# Side-chain replacements in a nanobody against a VapC45 PIN-like domain

The surface this nanobody covers combines a helical stretch, bearing both charged and hydrophobic side chains, with neighbouring strands and loops. It belongs to a VapC45 PIN-like domain-containing protein from Actinomycetota.

Target sequence: MAARFFVDENDLALGKALAAMHDGVVYPGHPELPEVPRRTQDDLWLPVIGERQLVVITRDRRIRYRPVEKRAWVDHRVRGFVLTGTGSQSTTDSLAILERHWSALTALAEERPVGPWMHAVTTGSVREVDLS

Starting nanobody: DVQLVESGGGLVQPGGSLRLSCAYSGSGSRVFIVDWYRQAPGKERELVAGIVSGSPNYADSTNYADSVKGRFTISRDSAKNTVYLQMNSLKPEDTAVYYCNANALVGLNVNNYWGQGTQVTVSS

This is the structural model for those sequences.
């Protein structure tokens, strides 16, 4: 099965750039995702993403530690990738990292269809995050 | 674990050619990125060329350091689990130990792995 990805509004430009380069990428306000308009809060889109079996891509590295978002991620069996080496980096830097790893990200998403899981992504690595 | 073995280094005259090979292996591993680096005595290791696997419907992507563009070509033979660096029009400045580096998925993680290096010497 081909993976489908969701890029959150933390970097909407990243989501639009990825969607232009790869099939199956959506973002808030995308025509194929009417349930998640622009400015939808995390606790509202996480259940949708889980139900739609979309794989999250986000630059919000703090999502690993915020209790409400982490609980929602686990409860809705969300699968996703968090860019952790991109603190003050631009959309261009994030895009380059994702393009570098794109084949690995799609392989992980296809091989792990059942969440919850999260991987941290840096220039040199893609490593599982302990959600327990 | 992923193992990388470089070969094809040697002594060559300026203007000559060499083809380096990086053979990668490891049970349960998938290699998506292979980069060639080089390190001359007293210098820092530097990126020379890289190849990133495309998906089944997309071609591989390549990149090169400015100092080697037009002279070096990186390529991949997935059936042989090998990446090649074809080095043409070699100059004394290309003298270095050449290392391959791979980003490989093993289990649930992608990590970097290094080979042992192969010596390239360009001398008259």
């Amino acid at each position: 099965m081909a993976a489908r990805f969701f890029v959150d509004e933390n970097d909407l430009a990243l989501g639009k750039a990825l969607a232009a380069m790869h099939d199956g990428v959506v973002y808030p306000g995308h025509p194929e995702l009417p349930e998640v308009p622009r400015r939808t809060q995390d606790d509202l889109w996480l259940p949708v993403i889980g139900e739609r079996q979309l794989v999250v891509i986000t630059r919000d590295r703090r999502i690993r530690y915020r209790p409400v978002e982490k609980r929602a991620w686990v409860d809705h069996r969300v699968r996703g990738f968090v860019l952790t080496g991109t603190g003050s980096q631009s959309t261009t830097d994030s895009l380059a990292i994702l393009e570098r790893h794109w084949s690995a990200l799609t392989a992980l998403a296809e091989e792990r269809p059942v969440g919850p899981w999260m991987h941290a992504v840096t220039t040199g690595s893609v490593r599982e995050v302990d959600l327990s | 674990d992923v193992q990388l073995v470089e070969s094809g280094g040697g002594l060559v005259q300026p203007g000559g050619s060499l083809r380096l090979s990086c053979a990668y292996s490891g049970s349960g591993s998938r290699v998506f990125i292979v980069d060639w680096y080089r390190q001359a005595p007293g210098k820092e290791r530097e990126l020379v060329a890289g190849i990133v696997s495309g998906s089944p419907n997309y071609a591989d992507s390549t990149n090169y350091a400015d100092s080697v563009k037009g002279r070096f070509t990186i390529s991949r033979d997935s059936a042989k689990n090998t990446v090649y660096l074809q080095m043409n029009s070699l100059k004394p400045e290309d003298t270095a130990v050449y290392y391959c580096n791979a980003n490989a998925l093993v289990g649930l993680n992608v990590n970097n792995y290094w080979g042992q290096g192969t010596q390239v010497t360009v001398s008259s």

All structures here are computed, and every verdict on binding comes from a prediction rather than a measurement. Residues are numbered sequentially along each chain, without an antibody numbering scheme. Each mutant is built from and compared with the reference, the best design so far.

## N112S

Does N112S leave predicted binding unchanged? No, it goes up, and this mutant becomes the reference. In the binder's CDR3, Asn112 only grazes target Gly124, and the smaller serine does the same. The contacts do not explain the gain.

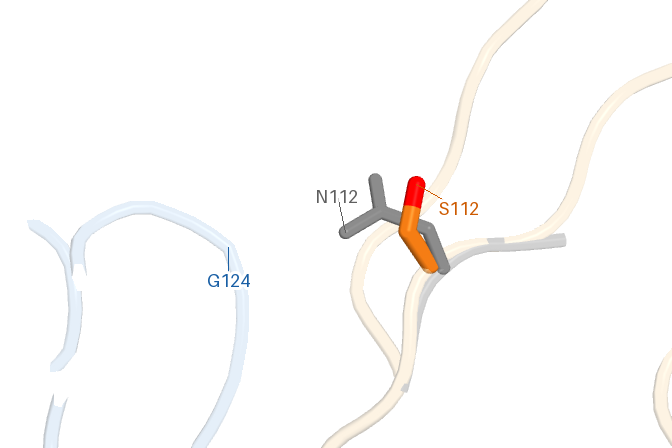
N112S beside target Gly124, with the old side chain gray, the new one orange and target residues blue. These views use one predicted model apiece and draw its polar contacts as dashes; the text counts only contacts that most of the models share.

## N109F

Is the N109F mutant's predicted binding stronger or weaker? Much weaker. The binder's Asn109, in CDR3, rests against target Arg127 and hydrogen-bonds to the backbone of target Glu128. With phenylalanine, the model finds no reliable placement for the nanobody. The ring is bulkier and cannot make that hydrogen bond, and either difference could matter.

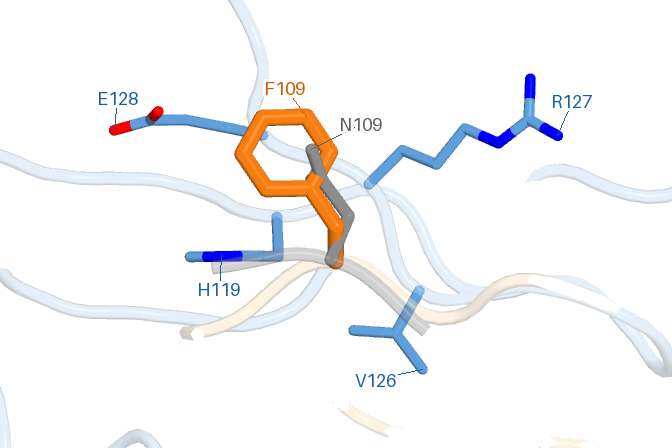
N109F laid onto the reference pose, near target His119, Val126, Arg127 and Glu128.

## F32R and I33E

Is a gain, a loss or no change predicted from F32R with I33E? A large loss. In the binder's CDR1, Phe32 lies against target Ser103 and Ala104, and Ile33 against target Arg100. The mutant has no trustworthy docked structure. Putting charges in place of hydrophobic packing is a plausible cause, though neither replacement can be blamed individually.

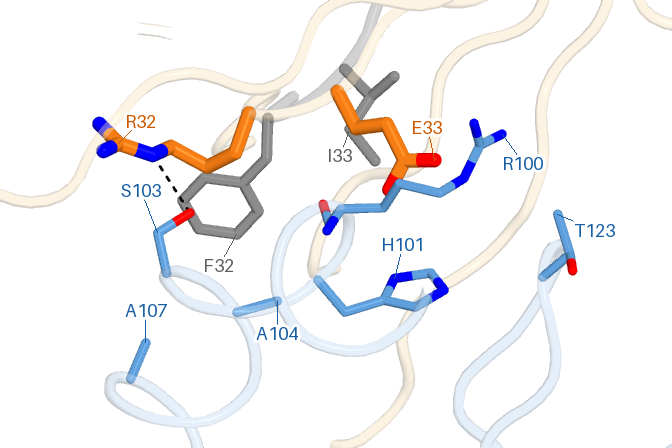
F32R and I33E with target Arg100, His101, Ser103, Ala104, Ala107 and Thr123.

## R30H and S112R

Are R30H and S112R together likely to make the binder stickier? No, it is expected to be far less sticky. In the reference, CDR1's Arg30 forms a salt bridge with target Glu111, while the binder's Ser112 skims target Gly124. The mutant's position on the target is uncertain. Histidine, shorter and mostly neutral, may fail to keep the bridge, but the bulky new arginine could also be responsible.

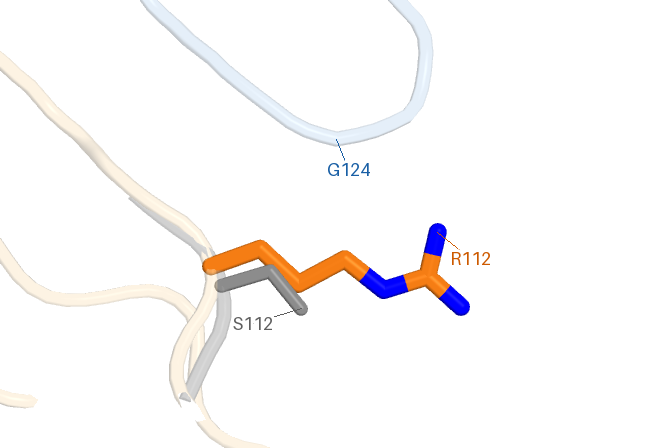
S112R beside target Gly124.

## G54A

Does G54A leave predicted binding unchanged? Yes, roughly, so the reference stays. The backbone of Gly54, in CDR2, hydrogen-bonds to target Ser103, whereas alanine makes only slight contact there. Apparently that bond contributes little in this setting, or its loss is offset.

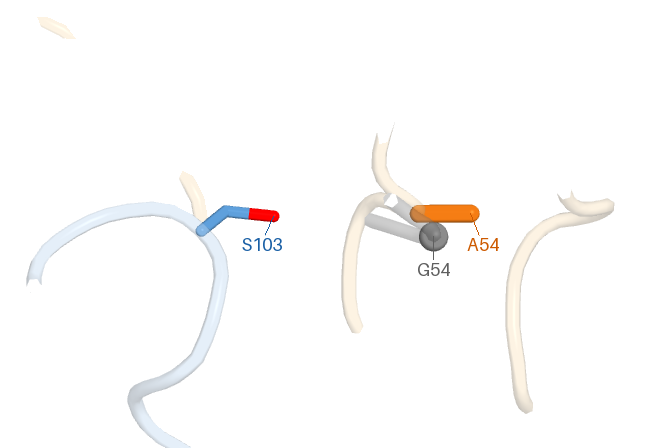
G54A beside target Ser103.

## S55D

Stronger or weaker: which word fits the prediction for S55D? Neither; binding is about equal, and the replacement is not kept. CDR2's Ser55 brushes target Trp102 and Ser103, and aspartate brushes only the latter. The new charge probably stays in solvent, where it costs and earns little.

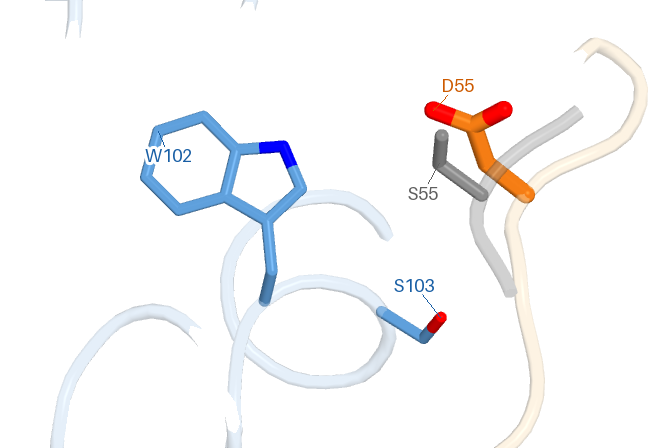
S55D near target Trp102 and Ser103.

## N109W

Does the model give a gain, a loss or no change for N109W? A large loss. Tryptophan replaces the CDR3 asparagine that touches target Arg127 and bonds to the backbone of target Glu128, and no dependable complex emerges. Together with N109F, this suggests that the site suits a compact polar side chain better than an aromatic ring.

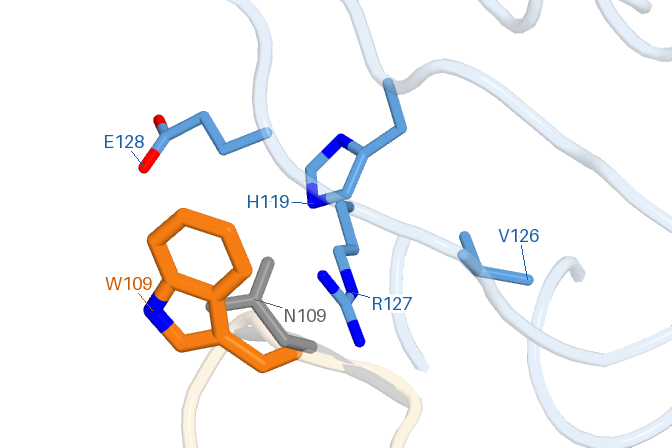
N109W laid onto the reference pose, near target His119, Val126, Arg127 and Glu128.

## L105S

Is L105S likely to make the binder stickier? No, it is predicted to be much less sticky. CDR3's Leu105 nestles against the target's Leu108, while serine holds no lasting contact with the target. The binder's Phe32 picks up packing with target Ala107, but this seems poor compensation for the lost hydrophobic pairing.

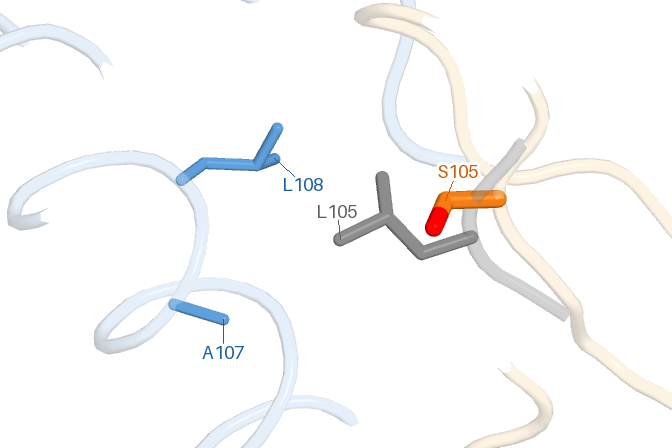
L105S near target Ala107 and Leu108.

## V52Y

Does V52Y leave computed binding unchanged? Yes, about unchanged, and valine stays. At this CDR2 position, valine and tyrosine both lean on target Arg100. The ring evidently fits, but finds no additional partner.

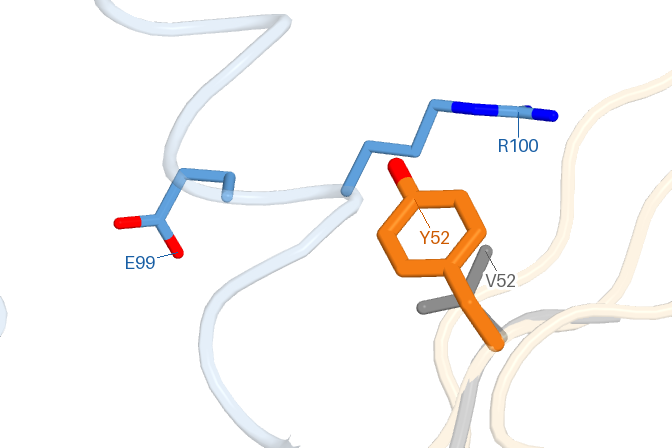
V52Y near target Glu99 and Arg100.

## V52F and G54A

Is predicted binding stronger or weaker with V52F and G54A together? Stronger, and this mutant becomes the reference. Where the binder's Val52 meets only target Arg100, Phe52 also covers target Glu99. The binder's Ala54 trades glycine's backbone hydrogen bond to target Ser103 for light contact with target His22, Glu99, Trp102 and Ser103.

Broader packing against the hydrocarbon portions of the charged side chains may help. G54A alone makes little difference, but V52F is not tested alone, so the gain could require both.

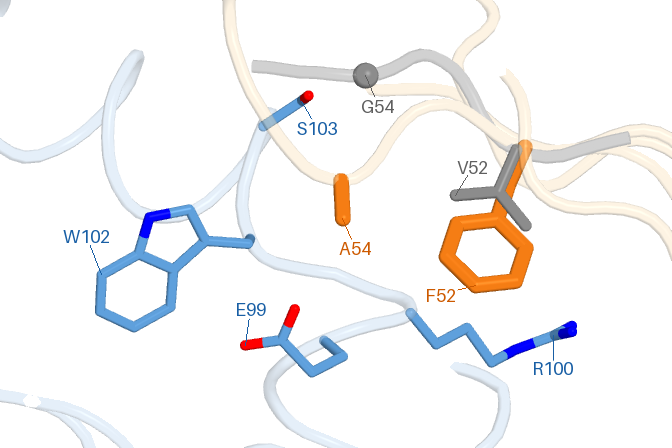
V52F and G54A with target Glu99, Arg100, Trp102 and Ser103.

## I33L and S112P

Gain, loss or no change in predicted binding from I33L with S112P? A large loss. The binder's Ile33 sits against target Arg100 and its Ser112 just reaches target Gly124, but the mutant cannot be docked with confidence. Leucine branches differently from isoleucine, and proline restricts the backbone, so either might disturb its loop.

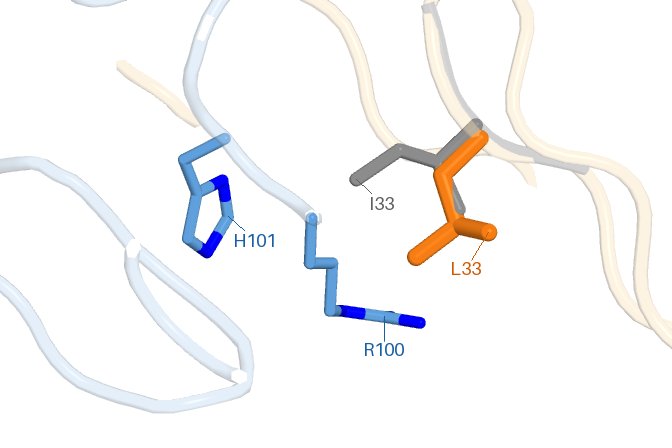
I33L laid onto the reference pose, near target Arg100 and His101.

## N111Q

Is N111Q likely to make the binder stickier? No, the prediction is less sticky. CDR3's Asn111 hydrogen-bonds to target Arg127, which glutamine scarcely contacts. Both carry an amide, so the extra methylene probably moves that group out of position.

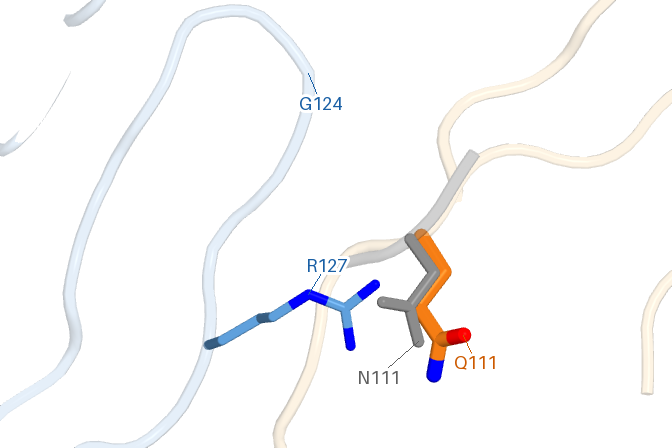
N111Q near target Gly124 and Arg127.

## L108I

Does L108I leave predicted binding unchanged? No, it rises, and the mutant becomes the reference. The binder's Leu108, in CDR3, presses against target Arg112 and hydrogen-bonds through its backbone to target His119. Isoleucine keeps these contacts and also reaches target Glu128.

Nearby, binder Asn103 gains packing with target Gly124, and binder Val110 with target Ser125. Branching closer to the backbone may seat the whole loop more snugly.

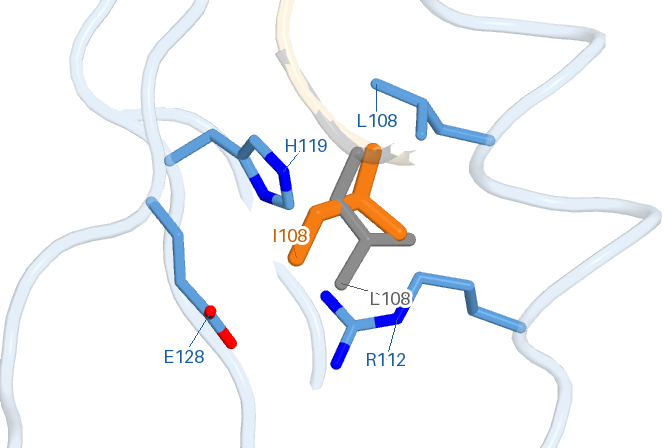
The binder's L108I among target Leu108, Arg112, His119 and Glu128.

## R30M

Which describes the R30M mutant's modelled binding, stronger or weaker? Weaker. Methionine is long but uncharged, and CDR1's salt bridge to target Glu111 gives way to glancing contact with target Ala107 and Glu111. Binder Tyr58 gains packing with target His22, while binder Ile33 loses its packing with target His101. The missing charge is the likeliest cause.

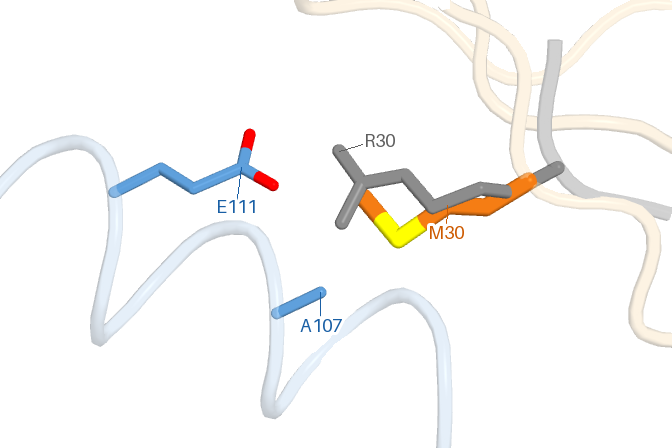
R30M near target Ala107 and Glu111.

## I33V

Should I33V bring a gain, a loss or no change? A predicted gain, making this mutant the reference. CDR1's Ile33 now lies against target Arg100 and His101, and the shorter valine keeps only Arg100. Binder Asn103 takes up packing with target His101, although it loses its hydrogen bond to the backbone of target Gly124. Removing a methyl group may let CDR3 settle closer, but the contacts alone do not show why the exchange pays.

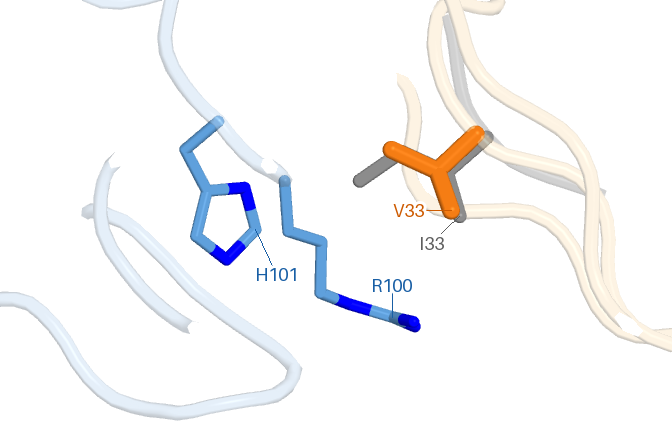
I33V near target Arg100 and His101.

## R30Y

Is R30Y likely to make the binder stickier? No, likely less sticky in the model. The binder's Arg30 pairs with target Glu111, whereas tyrosine hardly reaches it. As with methionine, a large neutral side chain seems unable to substitute for the salt bridge.

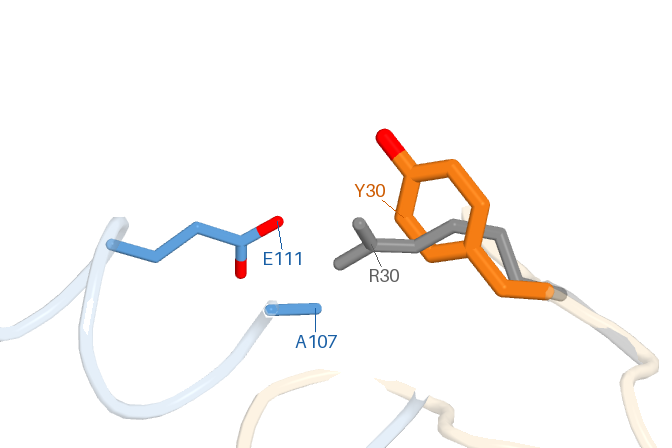
R30Y near target Ala107 and Glu111.

## The resulting design and what the target wants

The best design is the I33V mutant, which also carries V52F, G54A, L108I and N112S. It is predicted to bind far better than the starting nanobody, with a confidently modelled interface.

Final nanobody: DVQLVESGGGLVQPGGSLRLSCAYSGSGSRVFVVDWYRQAPGKERELVAGIFSASPNYADSTNYADSVKGRFTISRDSAKNTVYLQMNSLKPEDTAVYYCNANALVGINVNSYWGQGTQVTVSS

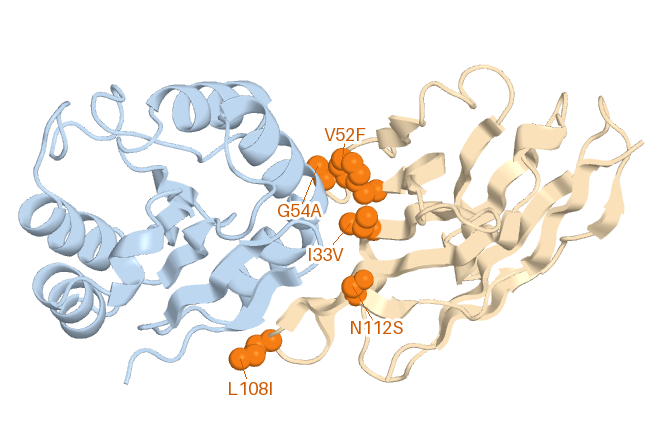
The final complex, with the target pale blue, the binder pale orange and side chains that differ from the start as orange spheres.

Along the target's helical stretch, the predictions favor complementary charges alongside hydrophobic packing. Binder Arg30 pairs with target Glu111, and binder Asp35, never varied here, with target Arg100. The binder's Phe32 covers target Ser103 and Ala104, its compact Val33 meets target Arg100, and its Leu105 meets target Leu108. In CDR2, Phe52 spans target Glu99 and Arg100, while the backbone of Ser53, Ala54 and Ser55 hydrogen-bonds to target Ser103 in the final model.

Along the strands, the predictions favor precise shape in CDR3: branched isoleucine at binder position 108, and short amides at 109 and 111 to bond with the target's Glu128 backbone and Arg127. Binder Val110 pairs backbone to backbone with target Val126, and serine is preferred to asparagine at binder position 112.

In the binder, the predictions argue against neutral residues at 30, a small polar residue at 105, aromatic rings at 109 and a longer amide at 111. They also disfavor F32R with I33E, R30H with S112R, and I33L with S112P, though only as pairs.